# Editing a nanobody against a DUF3085 protein

A surface that mixes charged and nonpolar side chains sets a binder two tasks at once: it must cover the greasy patches and offer partners to the polar groups that it cuts off from water. The site here, on a DUF3085 domain-containing protein from Hyphomicrobiales, has arginines and acidic residues interspersed with tryptophan, leucine and valine across several strands and loops.

Target sequence: MTILQRNALEILIPGTTHVLERNGKEAYVYFGQDGTAHMLLDDGEARSGYWRLCDDGYVTDWDTGVTGDWILHHEENGIVYVGRQSGNRLRMIGVLFGNAKDLPRQAA

Starting nanobody: QLQLVESGGGLVQAGGSMRLSCAASGSISGYTMGWHRQAPGKQRELVAAIDSVDLRLDDSVKGRFTISRDNTKNTVYLQMNSLKVEDTAVYYCARYGFRSPKPAYWGQGTQVTVSS

Co-folded model of the target and the binder:
Amino acid sequence: MTILQRNALEILIPGTTHVLERNGKEAYVYFGQDGTAHMLLDDGEARSGYWRLCDDGYVTDWDTGVTGDWILHHEENGIVYVGRQSGNRLRMIGVLFGNAKDLPRQAA
Amino acid sequence: QLQLVESGGGLVQAGGSMRLSCAASGSISGYTMGWHRQAPGKQRELVAAIDSVDLRLDDSVKGRFTISRDNTKNTVYLQMNSLKVEDTAVYYCARYGFRSPKPAYWGQGTQVTVSS
């Protein structure tokens, strides 16, 4: 098990949509190269915000008022997000280029 | 109209623990819930917030406080450990606005007093 460091994160995250498994369904997070972030959860809940890299993870400030703070673990069968404060685990099951699911932008 | 009712406050010695509960009269699913506090003569400040994916704790309470929610009971909790005199305040439960970083509904508050 390896925690992904900044050099790997700089390849994996900017400009991509990560597909996460949640409750037996898919959730999506788009990381814009402009620093914007957009998420669509498994139940249809949408979020918008801003993101930045850390040395061993990333941080998002969501329009819900909650800051996401995640480490990425490289495990035998792929990559798992681990919440630094919550300990929650989300398995990444895909990476797509661009804003692949037309995730909604934050309302003005 | 949504009502939020806090319970569990009171007097506790420094170093002690206390658990606050906030019961909502309607659904909290899909909304951020928060705990805020106001000490005498000070502005109300964020303590903790939780949405459907993750949570945020103010730096002053990290490692000591835990926030959780039970959407089936429309209830949010604040577990406070290692309490300090500076934690003395009225604690308010809040439901945030839809996709909003700001509270929209407030409870009446519950007093927490930490004695040395």

Numbering runs sequentially along each chain, without an antibody scheme. All structures and changes in binding described here are computed, and none is measured. Each candidate is made from the incumbent, the best design so far, and compared with it.

## T32V/K102R

What happens when the binder takes valine at 32 in CDR1 and arginine at 102 in CDR3?

The result is a large predicted loss. Binder Thr32 hydrogen-bonds to the backbone of target Thr64, while binder Lys102 has no steady contact. Valine keeps threonine's shape but lacks its hydroxyl, a plausible reason that the candidate has no reliable pose. The starting design remains the incumbent.

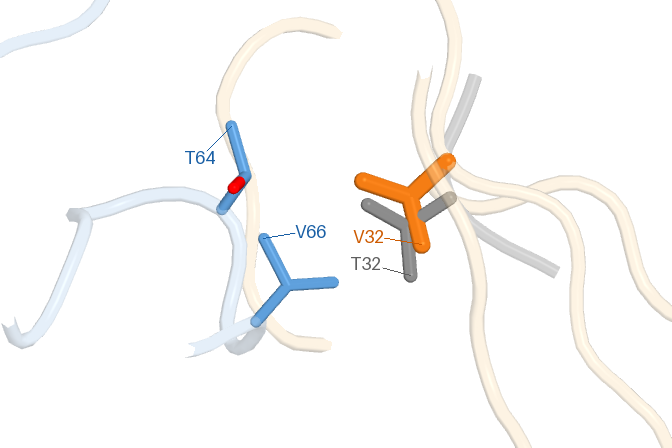
T32V, with the old side chain gray, the new one orange, and target Thr64 and Val66 blue. Here and below, any dashes link polar atoms that lie close in one sampled model; the description keeps to bonds found in a majority of the models.

## D54I/L55S

How does CDR2 fare with isoleucine at 54 and serine at 55?

Predicted affinity is much lower. Binder Asp54 lies against target Trp70 and hydrogen-bonds to target Ser86, while binder Leu55 rests on target Gln85 and Ser86. Isoleucine cannot make that hydrogen bond, and serine offers less packing surface. Either could explain why the candidate cannot be placed with confidence.

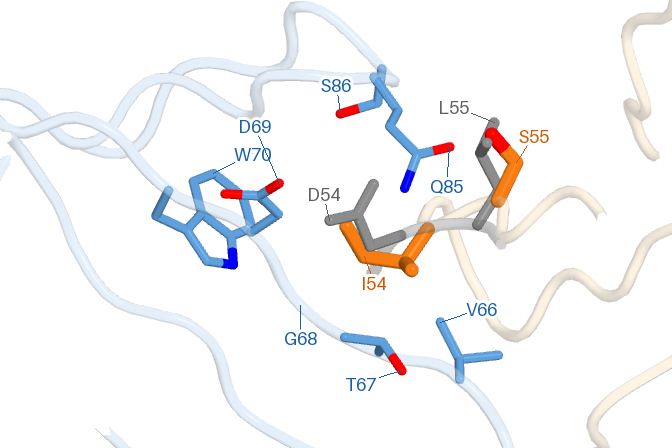
D54I/L55S laid onto the incumbent's pose, near target Trp70, Gln85 and Ser86.

## T32N/L55F

What about asparagine at 32 together with phenylalanine at 55?

This pair brings a large predicted loss. Asparagine is polar, but its different reach may not suit the bond to the backbone of target Thr64. Phenylalanine adds bulk where leucine meets target Gln85 and Ser86. With no dependable pose and two edits, the cause stays open.

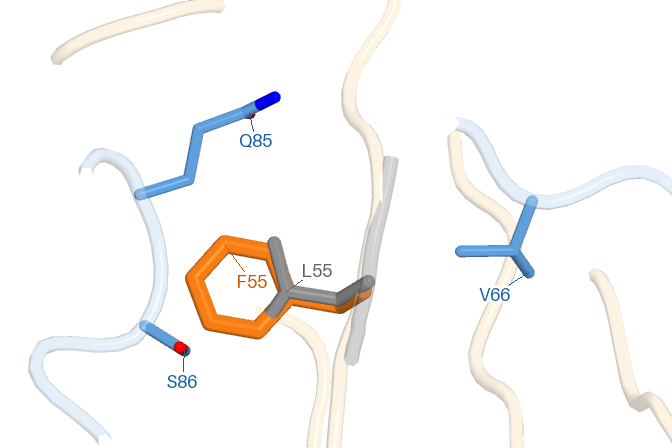
L55F overlaid on the incumbent's pose, with target Val66, Gln85 and Ser86.

## G97A/F98P

What follows from placing alanine and proline at 97 and 98 in CDR3?

A predicted gain makes this the new incumbent. Neither position holds a steady target contact before or after. Elsewhere, binder Asp54 gains packing against target Thr67 and Gly68, and binder Leu55 leaves target Gln85. Both new residues restrict backbone motion and may favor a useful loop shape, but direct contacts do not explain the gain.

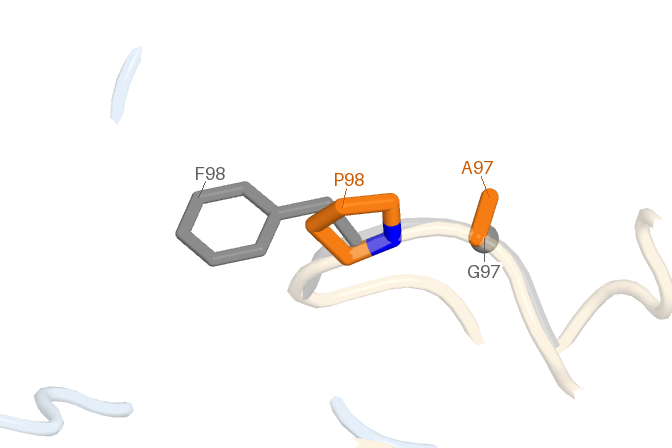
G97A/F98P, with no target residue near enough to draw.

## T32V/P98F

How does valine at 32 do when phenylalanine returns at 98?

Predicted affinity falls steeply, and the incumbent stays. The candidate, which has no trustworthy pose, gives up both the hydroxyl that bonds to target Thr64 and the newly acquired proline. That proline has no steady contact, so any cost of removing it is probably indirect.

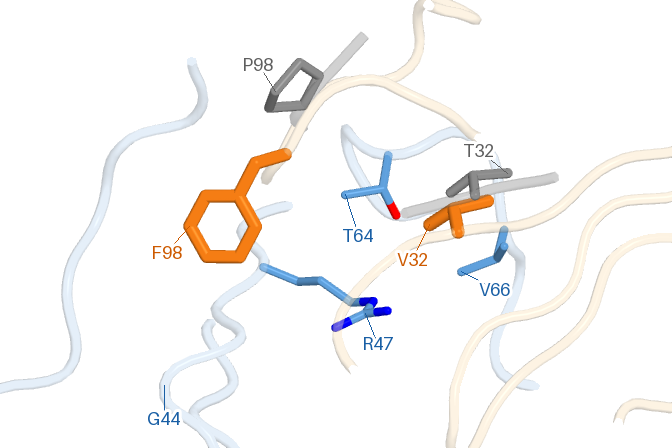
T32V/P98F with target Gly44, Arg47, Thr64 and Val66.

## L55V/S100T

What do two conservative edits, valine at 55 and threonine at 100, produce?

They produce a predicted loss and are dropped. Binder Val55 touches target Gln85 and Ser86, where leucine reaches only the serine. Binder Thr100 keeps the backbone hydrogen bond to target Asp63. The contacts do not account for the loss, although both new side chains branch near the backbone and may alter its preferred shape.

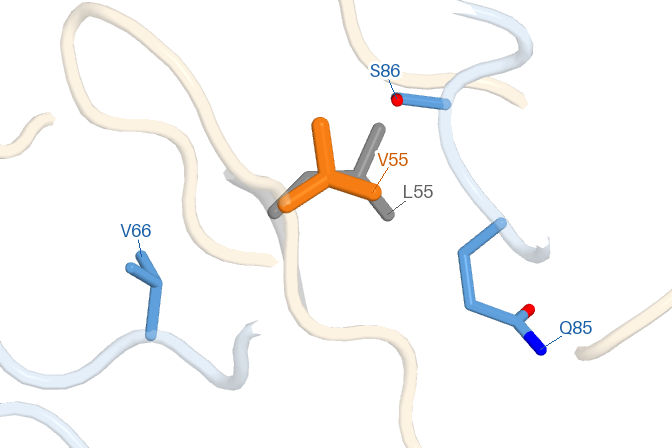
L55V beside target Val66, Gln85 and Ser86.

## D54Y/R99Y

What if tyrosines replace the charged binder residues Asp54 and Arg99?

The predicted loss is large. In the incumbent, Asp54 now forms a salt bridge with target Arg47 and hydrogen bonds with target Trp62 and Trp70. Arg99 pairs with target Asp63 and hydrogen-bonds to target Ser48. Bulky, neutral tyrosines can preserve neither salt bridge, which may be why no convincing pose emerges.

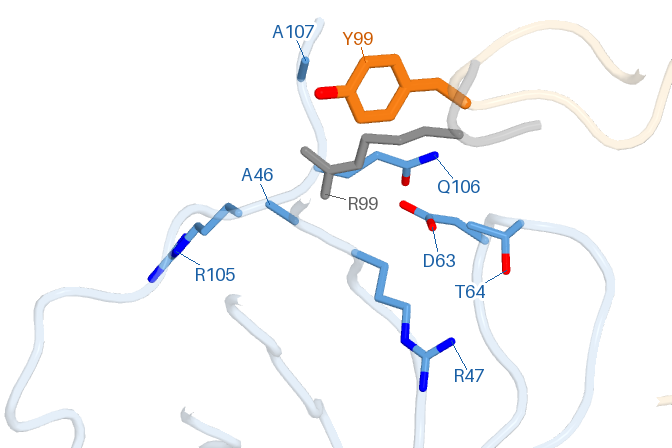
R99Y laid onto the incumbent's pose, near target Ala46, Arg47, Asp63 and Thr64.

## Y96R/R99G

How does CDR3 respond to arginine at 96 and glycine at 99?

Predicted affinity is higher, and both edits are carried forward. Binder Tyr96 only grazes target Thr64, whereas Arg96 packs against it and hydrogen-bonds to its backbone. Binder Gly99 gives up the salt bridge to target Asp63, so that pairing appears dispensable here.

CDR1 changes partners too. Binder Thr32 trades its hydrogen bond with target Thr64 for bonds with target Glu45, and the backbone of binder Gly30 bonds to target Asp43. In CDR2, binder Asp51 lets go of target Thr64. The gain may reflect this whole rearrangement, and neither edit can claim it alone.

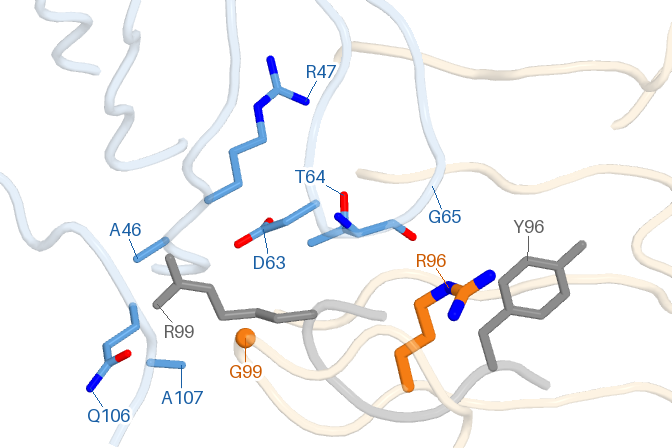
Y96R/R99G with target Arg47, Asp63, Thr64 and Ala107.

## T32S/D51H

What comes of serine at 32 and histidine at 51?

A large predicted loss follows. Binder Asp51 packs against target Leu41 and Val66 and forms a salt bridge with target Arg47, despite sitting near the like-charged target Glu45. Histidine would ease that repulsion but sacrifice the bridge. Serine keeps a hydroxyl while losing the methyl that may help packing on target Thr64. The pose is too uncertain to check either idea.

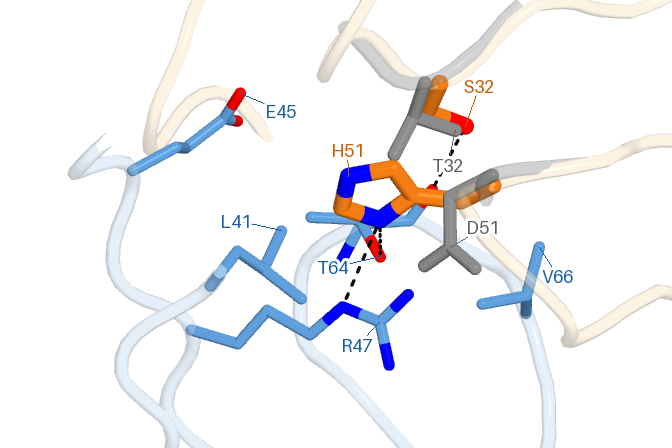
T32S/D51H among target Leu41, Glu45, Arg47, Thr64 and Val66.

## T32V/A97G

Now that binder Thr32 has new partners, how does valine fare there, alongside glycine at 97?

Predicted affinity is far lower, with no settled pose. Valine cannot make the side-chain hydrogen bond to target Glu45, and glycine may loosen CDR3, although binder Ala97 has no steady contact. Every valine candidate so far loses heavily, which casts suspicion on that shared edit without isolating it.

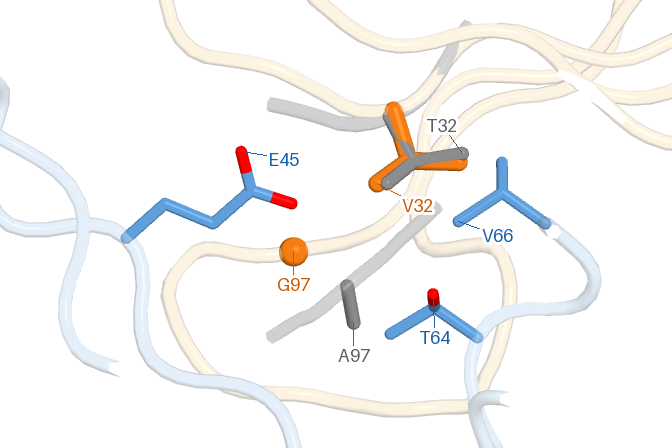
T32V/A97G with target Glu45, Thr64 and Val66.

## V53I/P98F

What is the effect of larger nonpolar residues, isoleucine at 53 and phenylalanine at 98?

The candidate shows a large predicted loss. Binder Ile53 keeps valine's contacts with target Trp70, Leu90 and Asn88 and adds target Met39 and Leu41. Binder Phe98 merely brushes target Glu45 and Ala46.

Elsewhere, binder Thr32 loses its backbone bond to target Glu45, while binder Ser52 and Arg56 lose packing on target Asp43 and Thr67, respectively. Extra bulk at either position may unsettle the wider fit.

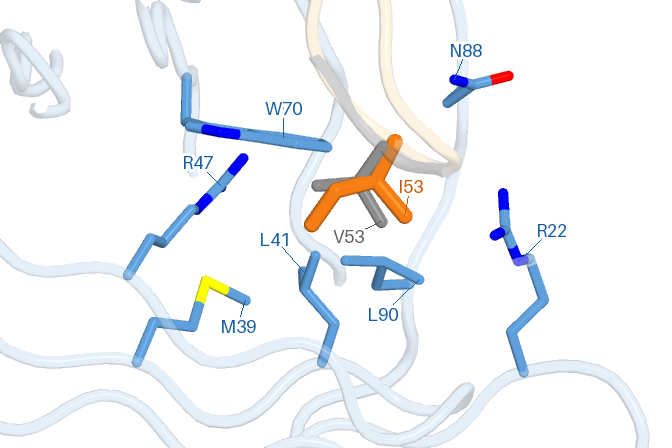
V53I among target Met39, Leu41, Trp70, Asn88 and Leu90.

## S29G/T32I

How does CDR1 do with glycine at 29 and isoleucine at 32?

Predicted affinity drops sharply, and the candidate has no credible pose. Binder Ser29 makes only glancing contact with target Asp43, so position 32 is the likelier cause. Isoleucine puts a larger hydrocarbon where a hydroxyl serves the carboxylate of target Glu45.

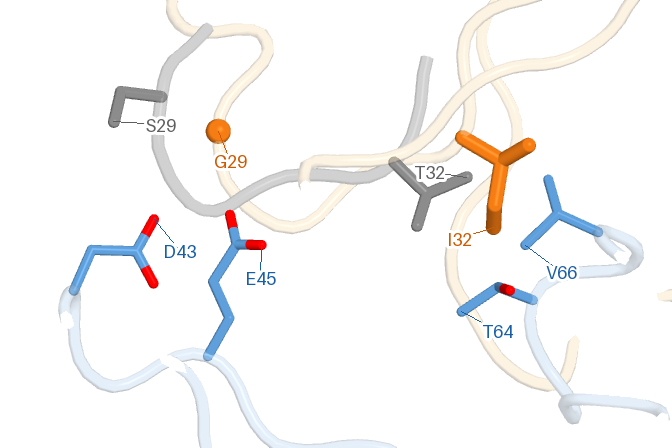
S29G/T32I near target Asp43, Glu45, Thr64 and Val66.

## D54F/L55Q

What happens with phenylalanine at 54 and glutamine at 55?

The outcome is a large predicted loss, without a reliable pose. Phenylalanine cannot replace binder Asp54's salt bridge to target Arg47 or its hydrogen bond to target Trp70. Binder Leu55 now bonds to target Thr67 through its backbone, which glutamine could also do, so the missing aspartate seems the stronger explanation.

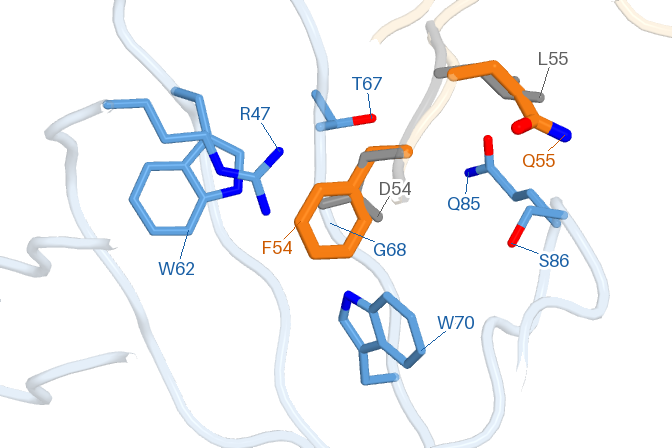
D54F/L55Q overlaid on the incumbent's pose, with target Arg47, Thr67, Trp70 and Ser86.

## I50V/L55F

What does phenylalanine at 55 do when paired with valine at 50?

There is a predicted gain, and the candidate becomes the incumbent. Binder Phe55 keeps the backbone bonds to target Thr67 and adds packing against target Gln85 and Ser86. Binder position 50 only skims target Val66, before and after.

The ring's broad face plausibly supplies the gain, though it is not tested alone. Its earlier appearance in a losing candidate, with T32N and a different CDR3, shows why one pair cannot settle an edit's worth.

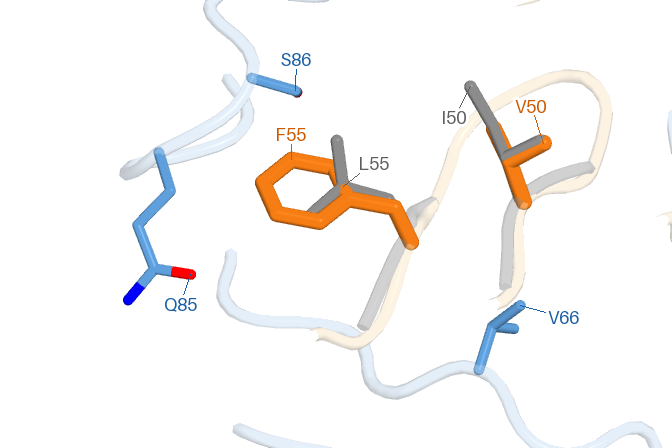
I50V/L55F with target Val66, Gln85 and Ser86.

## Y31D/A49I

What results from aspartate at 31 and isoleucine at 49?

Predicted affinity is much lower, and no clear pose is found. Binder Tyr31 lightly touches target Asp43 and Glu45, which could repel an added acid. Binder Ala49 just reaches target Gly65 and Val66, where isoleucine may lack room. Such faint contacts leave both explanations tentative.

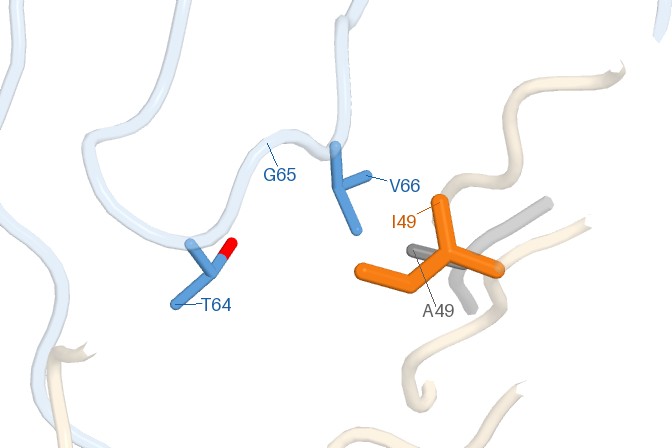
A49I beside target Thr64, Gly65 and Val66.

## D51F/F55Y

How does CDR2 take phenylalanine at 51 and tyrosine at 55?

A large predicted loss leaves the incumbent in place. Phenylalanine removes binder Asp51's salt bridge to target Arg47 and adds bulk near target Leu41 and Val66. Tyrosine adds a hydroxyl to the ring lying on target Gln85 and Ser86. The pose is unresolved, but the similar result with histidine points toward position 51.

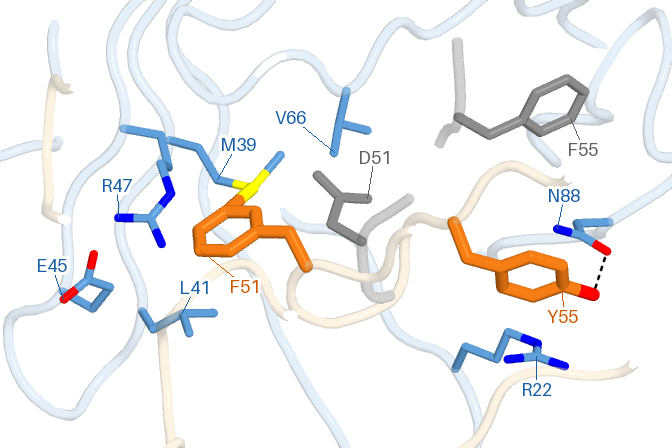
D51F/F55Y with target Leu41, Glu45, Arg47 and Val66.

## The resulting design

The best design carries I50V/L55F/Y96R/G97A/F98P/R99G. Its predicted affinity is far higher than the starting nanobody's, and its interface is modelled with confidence.

Final sequence: QLQLVESGGGLVQAGGSMRLSCAASGSISGYTMGWHRQAPGKQRELVAAVDSVDFRLDDSVKGRFTISRDNTKNTVYLQMNSLKVEDTAVYYCARRAPGSPKPAYWGQGTQVTVSS

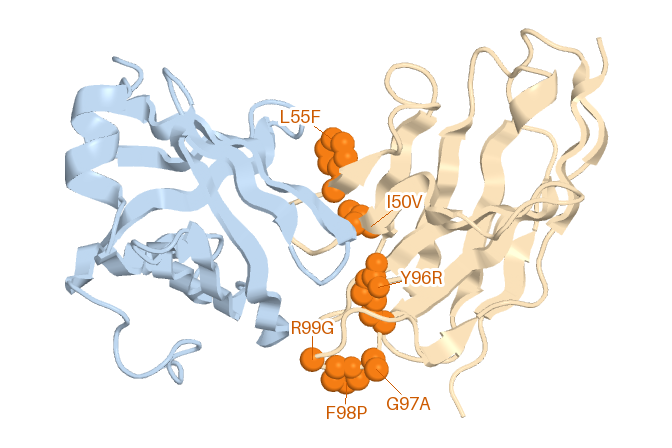
The final complex, with the target pale blue, the binder pale orange and side chains that differ from the start as orange spheres.

The predictions favor an interface centered on CDR2. Binder Asp51 and Asp54 supply small acidic partners for target Arg47, while binder Val53 fits against target Leu41, Trp70 and Leu90. Binder Phe55 covers target Gln85 and Ser86. The unedited binder Ser52 and Arg56 add polar links to target Asp42 and Asp61, respectively.

Around that center, they favor threonine at binder position 32 for hydrogen bonding to target Glu45, and arginine at 96 to reach the backbone of target Thr64. Alanine, proline and glycine follow at 97 to 99, probably to shape the loop.

They disfavor candidates that replace Thr32, exchange either of those aspartates for a larger neutral residue, or undo the alanine or proline in CDR3. Added bulk at binder positions 49 or 53 and an acid at 31 also accompany predicted losses. Because every candidate carries two edits, each of these preferences remains an inference.